# Shaping an antibody against a carboxymuconolactone decarboxylase family protein

A lone tryptophan, accompanied by an arginine-rich loop, marks the binding site on this carboxymuconolactone decarboxylase family protein from Alphaproteobacteria. All structures and binding effects here are computed, not measured.

Target: MARYREITLAEMTPDQRRVHDLIVAGRRGRFGGPFQLLIRAPEICEHAAKLGEHLRWGTSLPDRLSELAIVTTAQFWRAQYEWYAHAPLAEKAGVPAAAIEAIRRGDTPSFELKDEALVYRVCTDLFKTRRLSDTTFNEAVTTLGETGLTEVIAIIGYYTLIGNILNVFRVAVPEGTTPPFPE

Starting antibody Fv: VH: QVQLVQSGAEVKKPGASVKVSCKASGYTFTDYRMNWVRQATGQGLEWMGWMVVEYGVTGYAQKFQGRVTMTRNTSISTAYMELSSLRSEDTAVYYCARQDLFDEFNDNNALDVWGQGTTVTVSS VL: QSVLTQPPSVSAAPGQKVTISCSGSSSLIEKYGVYWYQQLPGTAPKLLIYSTSSRDSGIPDRFSGSKSGTSATLGITGLQTGDEADYYCGTSDYKEYVTQVFGGGTKLTVL

Predicted structure:
């Protein structure tokens, strides 16, 4: 059972309305998803909206690598709505469908592309050990540059924040959709 | 079917304002954005701005900021574009155009349905 | 002026193939989808291609779109005299808020 009620436009304070309009005018084009929860703290919502927009569309990373990092993070947190929303985007961006399904199951995916395998390993090593080894760090800098590695880490952290919001408030996938993870 | 029908031609003097209407039919008016695009004779397309119909949220091209106002009346499915402080170089055909569904999961934001155009002539 | 560059004109004979190019910065063409519009003489523009290569409903498959690097291309095969029109490329620019950007247009003459 969800732990929230959607806040209508008529119920918004002036500051909430300003942030709502900023989100609608930006790259997202609509107000919804985690921002329905975040709008309860409009200053946090504004910063999260701007940061997330940059992480989705303003980084040096191809969408394929960004979305791979996002779906890997969603699986780690078992964030139902986050996975539901981003798995189709990962496939559209060119992440192999078999790899996406393996990630969903918690299995080790197979990647032909070195950059995909590296991004996946950065995510899972960080989650498993809370660190990167010197070998993985050096490979990440060689493959992505310091800027690209910083952007991947920021994506992991941001989508951890989003996943926690979604999980705490029990945001469900749409009715009639199979939840991607067991409860 | 899906259709956009615009108001008729206008002749204006410099310094005046013009308000063009665009009536939508055949779809849920509030589910889309409405764009305005103009075209001077023998020239290309020039984007003026958009409005998210549901909320009345607008975004204007910098060139028109401060002179253009886009509004709507959802009860009659009609969008409006008002351009003030007219000059002779504002003489053009003005189009409304529906923006296809857009969000962070669907990035198709092409202008898929166009009105017939409204000729605005600005002469002294 | 226009941040998307198109040749001002192209021509080809009936039954032939023509391509129309659209060049822009890597922050536009390379990153985002490209749209193509046809404007027949005296009419409003009509959507042909969206998302770089997808045909709008009812558009025949002799119209095609693609992109490579900072350049997008509209291809038209089996040219007909009715294809004589102005063709515009377009894209969205995502800065402070979403804006629309058009190329300068290309006049196609079918000889």

Numbering is sequential along each chain. Antibody residues are marked heavy or light; unmarked residues belong to the target.

Initially, heavy CDR-H2 covers the helix bearing V24 and A25, heavy CDR-H3 reaches from the R27–R30 loop to W57 and L89, and light CDR-L3 meets A25–R27. Each variant is built on and compared with the reference, the best design so far.

## 1. What does heavy E104→P do?

Result: Predicted affinity rises, and this variant becomes the reference.

The glutamate forms salt bridges with R28 and R56. Proline gives these up, rests against L89 and makes a backbone hydrogen bond to W57, while heavy F105 gains contact with D63 and heavy N106 with W57. Its ring may hold CDR-H3 in a shape worth more than the lost charge pairing.

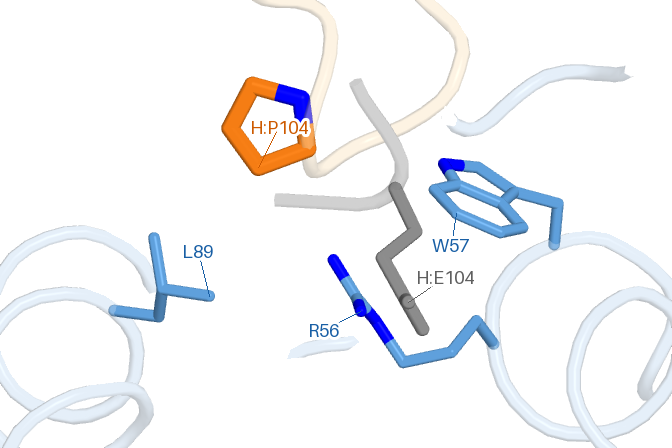
Heavy E104→P near R56, W57 and L89, with the old side chain (gray) overlaid on the new pose, the new one orange and target residues blue. The close-ups each come from a single predicted structure, whose polar contacts are dashed; only those that persist from model to model count as bonds in the text.

## 2. How does heavy V52→W/Y55→L/V57→Y fare?

Result: Predicted affinity falls sharply.

All three original CDR-H2 residues touch V24, and heavy Y55 also hydrogen-bonds to the F31 backbone. Aromatics replacing the valines may crowd the helix, but the variant cannot be placed reliably, so the cause is uncertain.

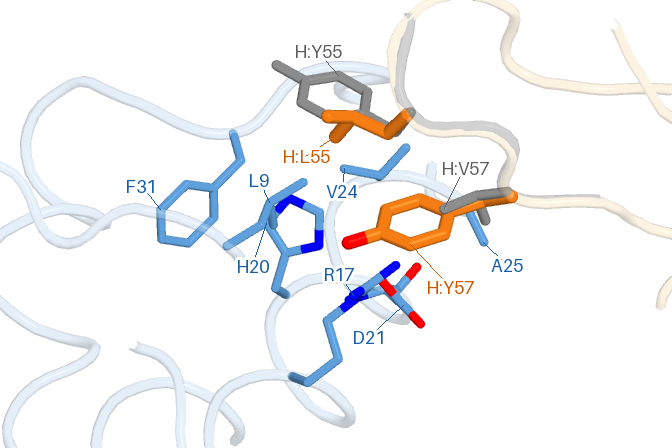
Heavy Y55→L/V57→Y overlaid on the reference pose near H20, V24 and F31.

## 3. What about heavy F105→E/N109→Q with light K31→Y?

Result: There is a large fall in predicted affinity.

Heavy F105 lies against D63, L89, K92 and A93, whereas the other two positions only graze the target. No dependable pose emerges. Placing glutamate beside nonpolar L89 and acidic D63 is one plausible cost.

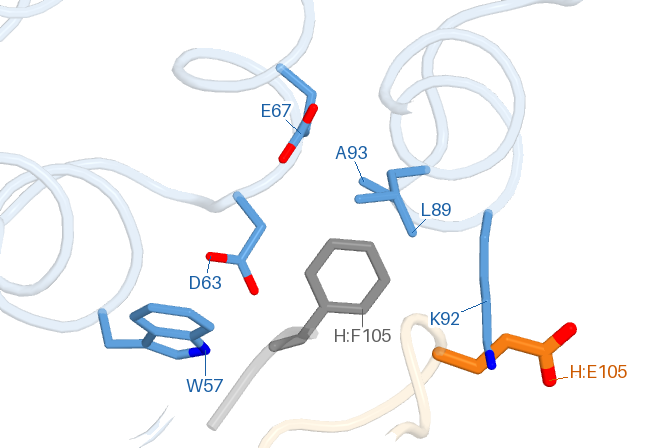
Heavy F105→E overlaid on the reference pose near D63, L89 and K92.

## 4. Does light D93→G matter?

Result: Predicted affinity holds about level, and the reference stays.

Neither aspartate nor glycine keeps steady contact with the target from this CDR-L3 position.

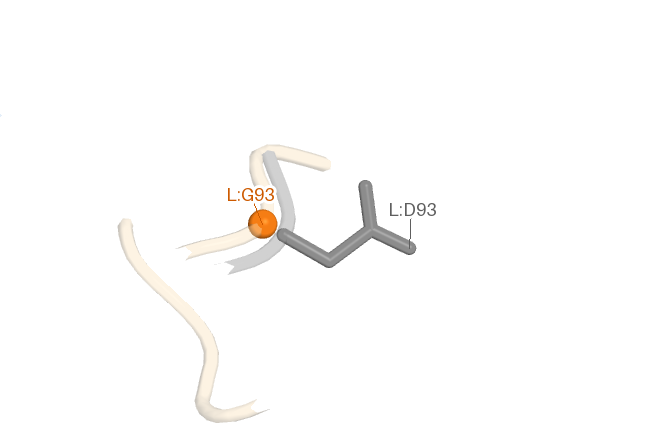
Light D93→G, with no target residue close enough to show.

## 5. What follows from heavy R33→S/F105→W/N106→D?

Result: Predicted affinity falls steeply.

In the reference, heavy R33 hydrogen-bonds to the G26 backbone and heavy N106 to R27. Serine may be too short for the former bond, and tryptophan too large beside L89. Without a trustworthy pose, neither explanation can be singled out.

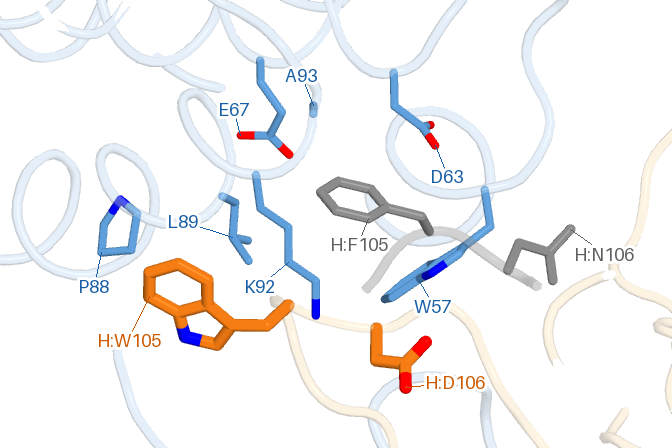
Heavy F105→W/N106→D overlaid on the reference pose near W57, D63 and L89.

## 6. How does heavy Y55→L/V57→N/D103→V compare?

Result: Predicted affinity falls far below the reference.

Heavy Y55 and V57 cover the target's V24, while heavy D103 bonds to W57 through its backbone. The variant's placement is unresolved, but losing a ring and adding a polar amide could weaken the nonpolar cover over V24.

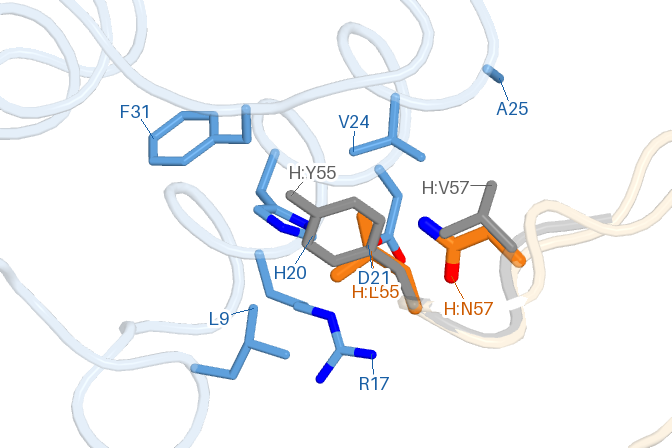
Heavy Y55→L/V57→N overlaid on the reference pose near H20, D21 and V24.

## 7. What does heavy D103→T with light D93→G/Y97→V do?

Result: Predicted affinity rises, and all three substitutions enter the reference.

Heavy T103 keeps the backbone bond to W57, and heavy P104 gains one to R56. Light V97 only brushes A25, where tyrosine sat firmly. Branched threonine may help settle CDR-H3, but its effect is not isolated; only light D93→G has been tried alone, with little effect.

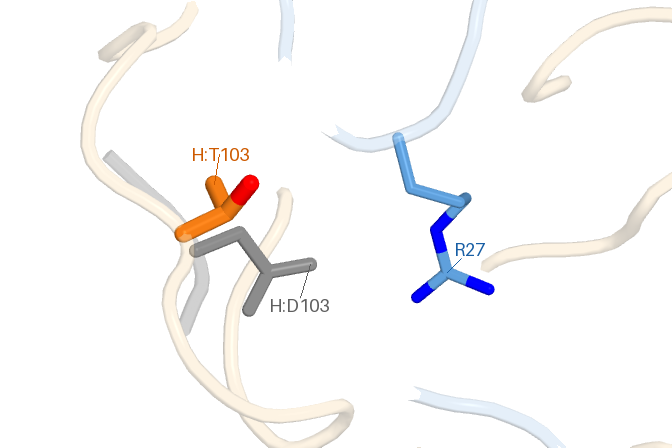
Heavy D103→T beside R27.

## 8. What happens with heavy V52→L?

Result: This substitution brings a steep fall in predicted affinity.

Leucine still touches V24, but heavy V57 loses A25, and the salt bridge from heavy D31 to R30 disappears. The longer side chain probably pushes neighboring residues away from the target.

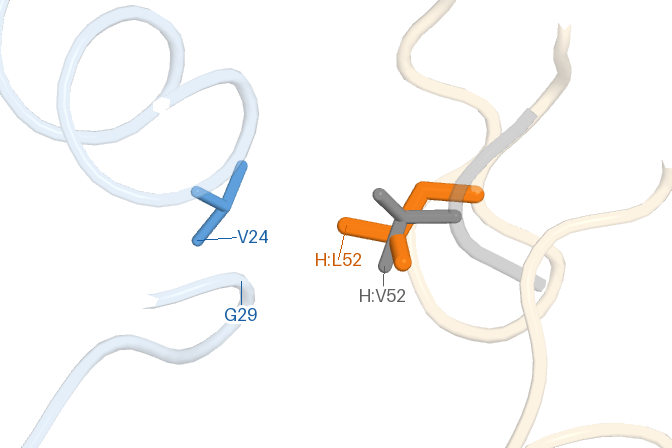
Heavy V52→L near V24 and G29.

## 9. How does heavy F102→P fare?

Result: Predicted affinity falls a long way.

Phenylalanine only skims L89. Proline meets R28 instead, and the pose shifts, breaking the links from heavy T103 to W57 and heavy D31 to R30. Restricting the backbone here may misdirect the loop.

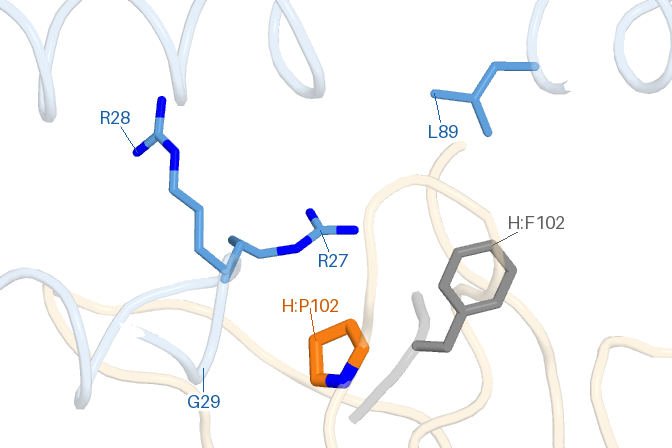
Heavy F102→P near R27, R28 and L89.

## 10. Does light Y32→N matter?

Result: Predicted affinity is essentially unchanged, so the reference stands.

Tyrosine hydrogen-bonds to R27, while asparagine makes no lasting contact. That bond apparently adds little, perhaps because water can replace it.

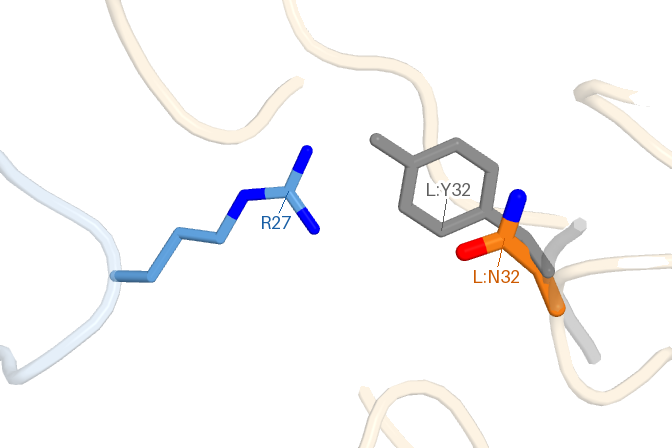
Light Y32→N beside R27.

## 11. What does heavy F105→N do?

Result: Predicted affinity falls sharply.

Asparagine trades the ring's packing against D63, L89, K92 and A93 for hydrogen bonds to R56 and E67. Bonds from heavy T103 to W57 and heavy N106 to R27 also vanish. The new polar contacts seem a poor substitute for a ring that covers this surface and steadies its neighbors.

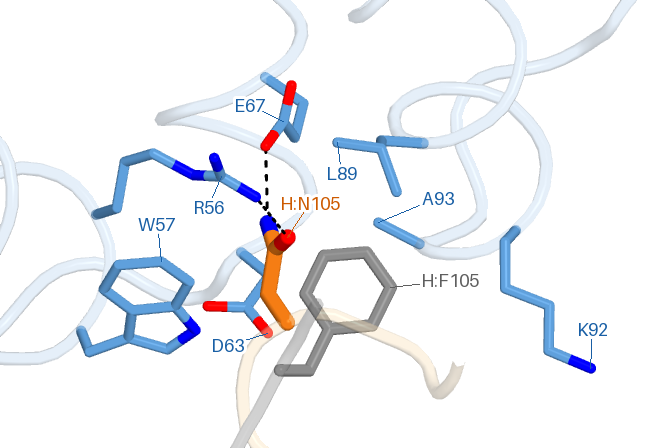
Heavy F105→N near R56, E67 and L89.

## 12. What about heavy F105→N/N109→F with light E96→G?

Result: The fall in predicted affinity is large.

Heavy F109 lies more fully against R27, and light position 96 still has no steady contact. Heavy N105 scarcely reaches D63 and L89, and backbone bonds to R56 and W57 are lost. Given variant 11, removing heavy F105 could suffice to explain this.

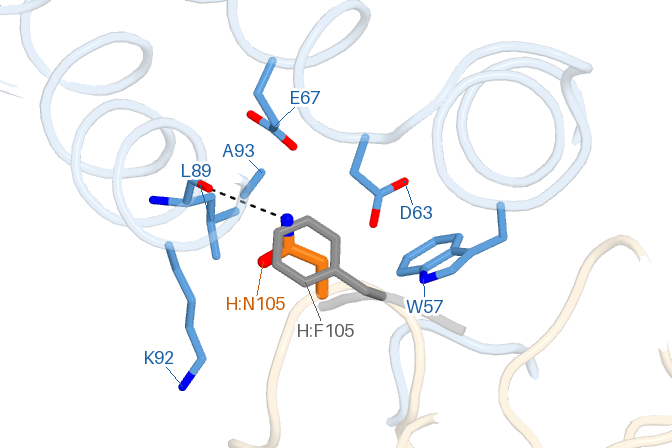
Heavy F105→N near W57, D63 and L89.

## 13. How does light G33→D/T52→N/S92→V compare?

Result: Predicted affinity falls greatly.

None of these positions steadily touches the target before or after, so their contacts offer no explanation. Heavy T103 and heavy P104 lose backbone bonds to W57 and R56, respectively, suggesting an indirect disturbance of CDR-H3.

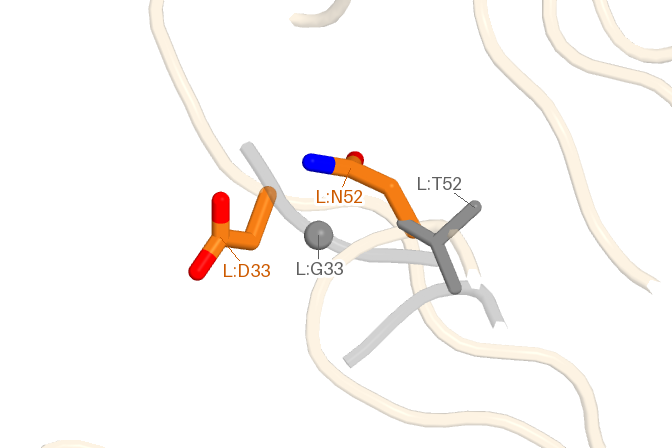
Light G33→D/T52→N, with no target residue near enough to draw.

## 14. What follows from heavy D100→E with light Y32→N/Y94→F?

Result: Predicted affinity falls.

Light N32 loses the hydrogen bond to R27, a loss tolerated in variant 10. Light F94 keeps R27 and adds E53, while heavy position 100 has no steady contact either way. These contacts do not clearly explain the decline.

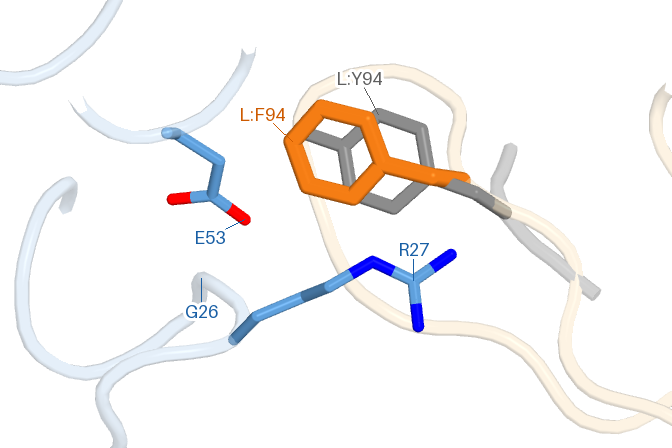
Light Y94→F near G26, R27 and E53.

## 15. What happens with heavy F102→V/T103→E/N106→I?

Result: A steep fall in predicted affinity follows.

Heavy N106 hydrogen-bonds to R27 and the W57 backbone; isoleucine lacks its amide and merely grazes K92. Heavy V102 and heavy E103 make no stable contact. Losing the bonding around W57 is a likely cause, though no single substitution can be blamed.

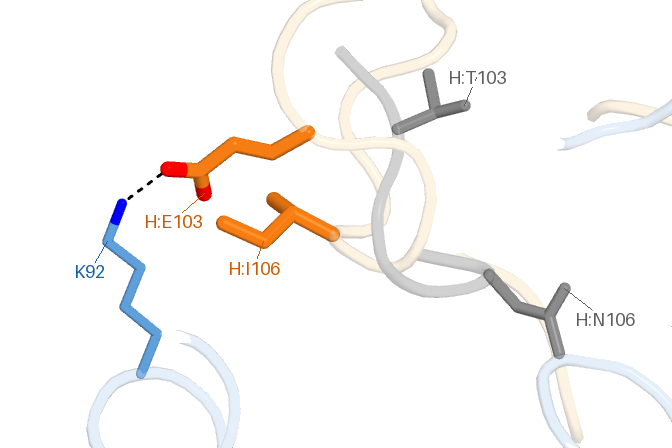
Heavy T103→E/N106→I near K92, with the old binder overlaid on the new pose.

## 16. How does heavy D31→G/V57→G/F105→Y fare?

Result: Predicted affinity falls heavily.

The glycines remove side chains that pair with R30 and cover D21, V24 and A25, while tyrosine adds a hydroxyl to the ring beside L89. Any of these could contribute, and no reliable pose distinguishes them.

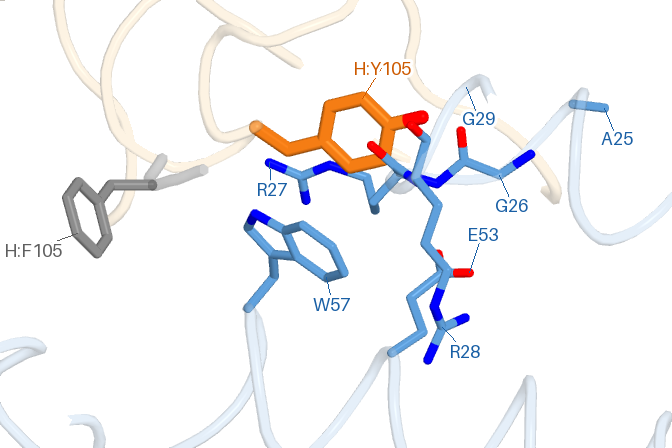
Heavy F105→Y overlaid on the reference pose, with R27, E53 and W57.

## What does this target want from a binder?

The best design is variant 7, carrying heavy D103→T/E104→P and light D93→G/Y97→V. Its predicted affinity is far above the starting design's, and its interface is modelled with moderate confidence.

Final design: VH: QVQLVQSGAEVKKPGASVKVSCKASGYTFTDYRMNWVRQATGQGLEWMGWMVVEYGVTGYAQKFQGRVTMTRNTSISTAYMELSSLRSEDTAVYYCARQDLFTPFNDNNALDVWGQGTTVTVSS VL: QSVLTQPPSVSAAPGQKVTISCSGSSSLIEKYGVYWYQQLPGTAPKLLIYSTSSRDSGIPDRFSGSKSGTSATLGITGLQTGDEADYYCGTSGYKEVVTQVFGGGTKLTVL

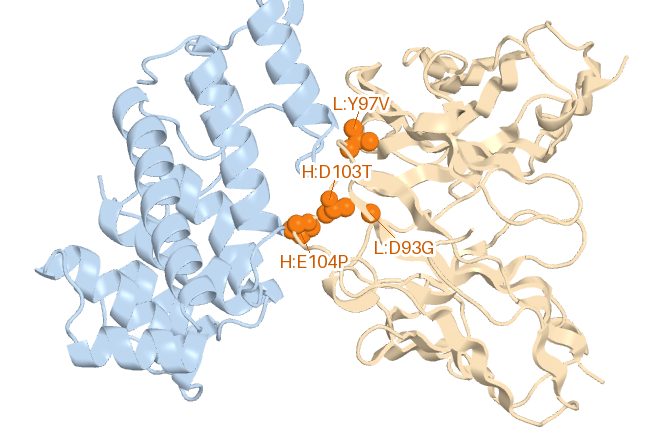
The final complex, with the target pale blue, the antibody pale orange and substituted side chains as orange spheres.

Around W57 and L89, the predictions favor proline at heavy 104 and phenylalanine at heavy 105. Threonine at heavy 103 and a hydrogen-bonding asparagine at heavy 106 complete this patch, though their support comes from combined substitutions.

Against the V24 helix, they favor compact valine at heavy 52, probably alongside an aromatic at heavy 55 and a small nonpolar residue at heavy 57. Along the target's loop, acidic heavy D31 and heavy E54 pair with R30, and heavy R33 bonds to the G26 backbone, although none is tested alone.

The predictions disfavor extra bulk at heavy 52, proline at heavy 102 and a small polar residue at heavy 105. They also argue for caution when changing several light-chain residues outside the contact surface together.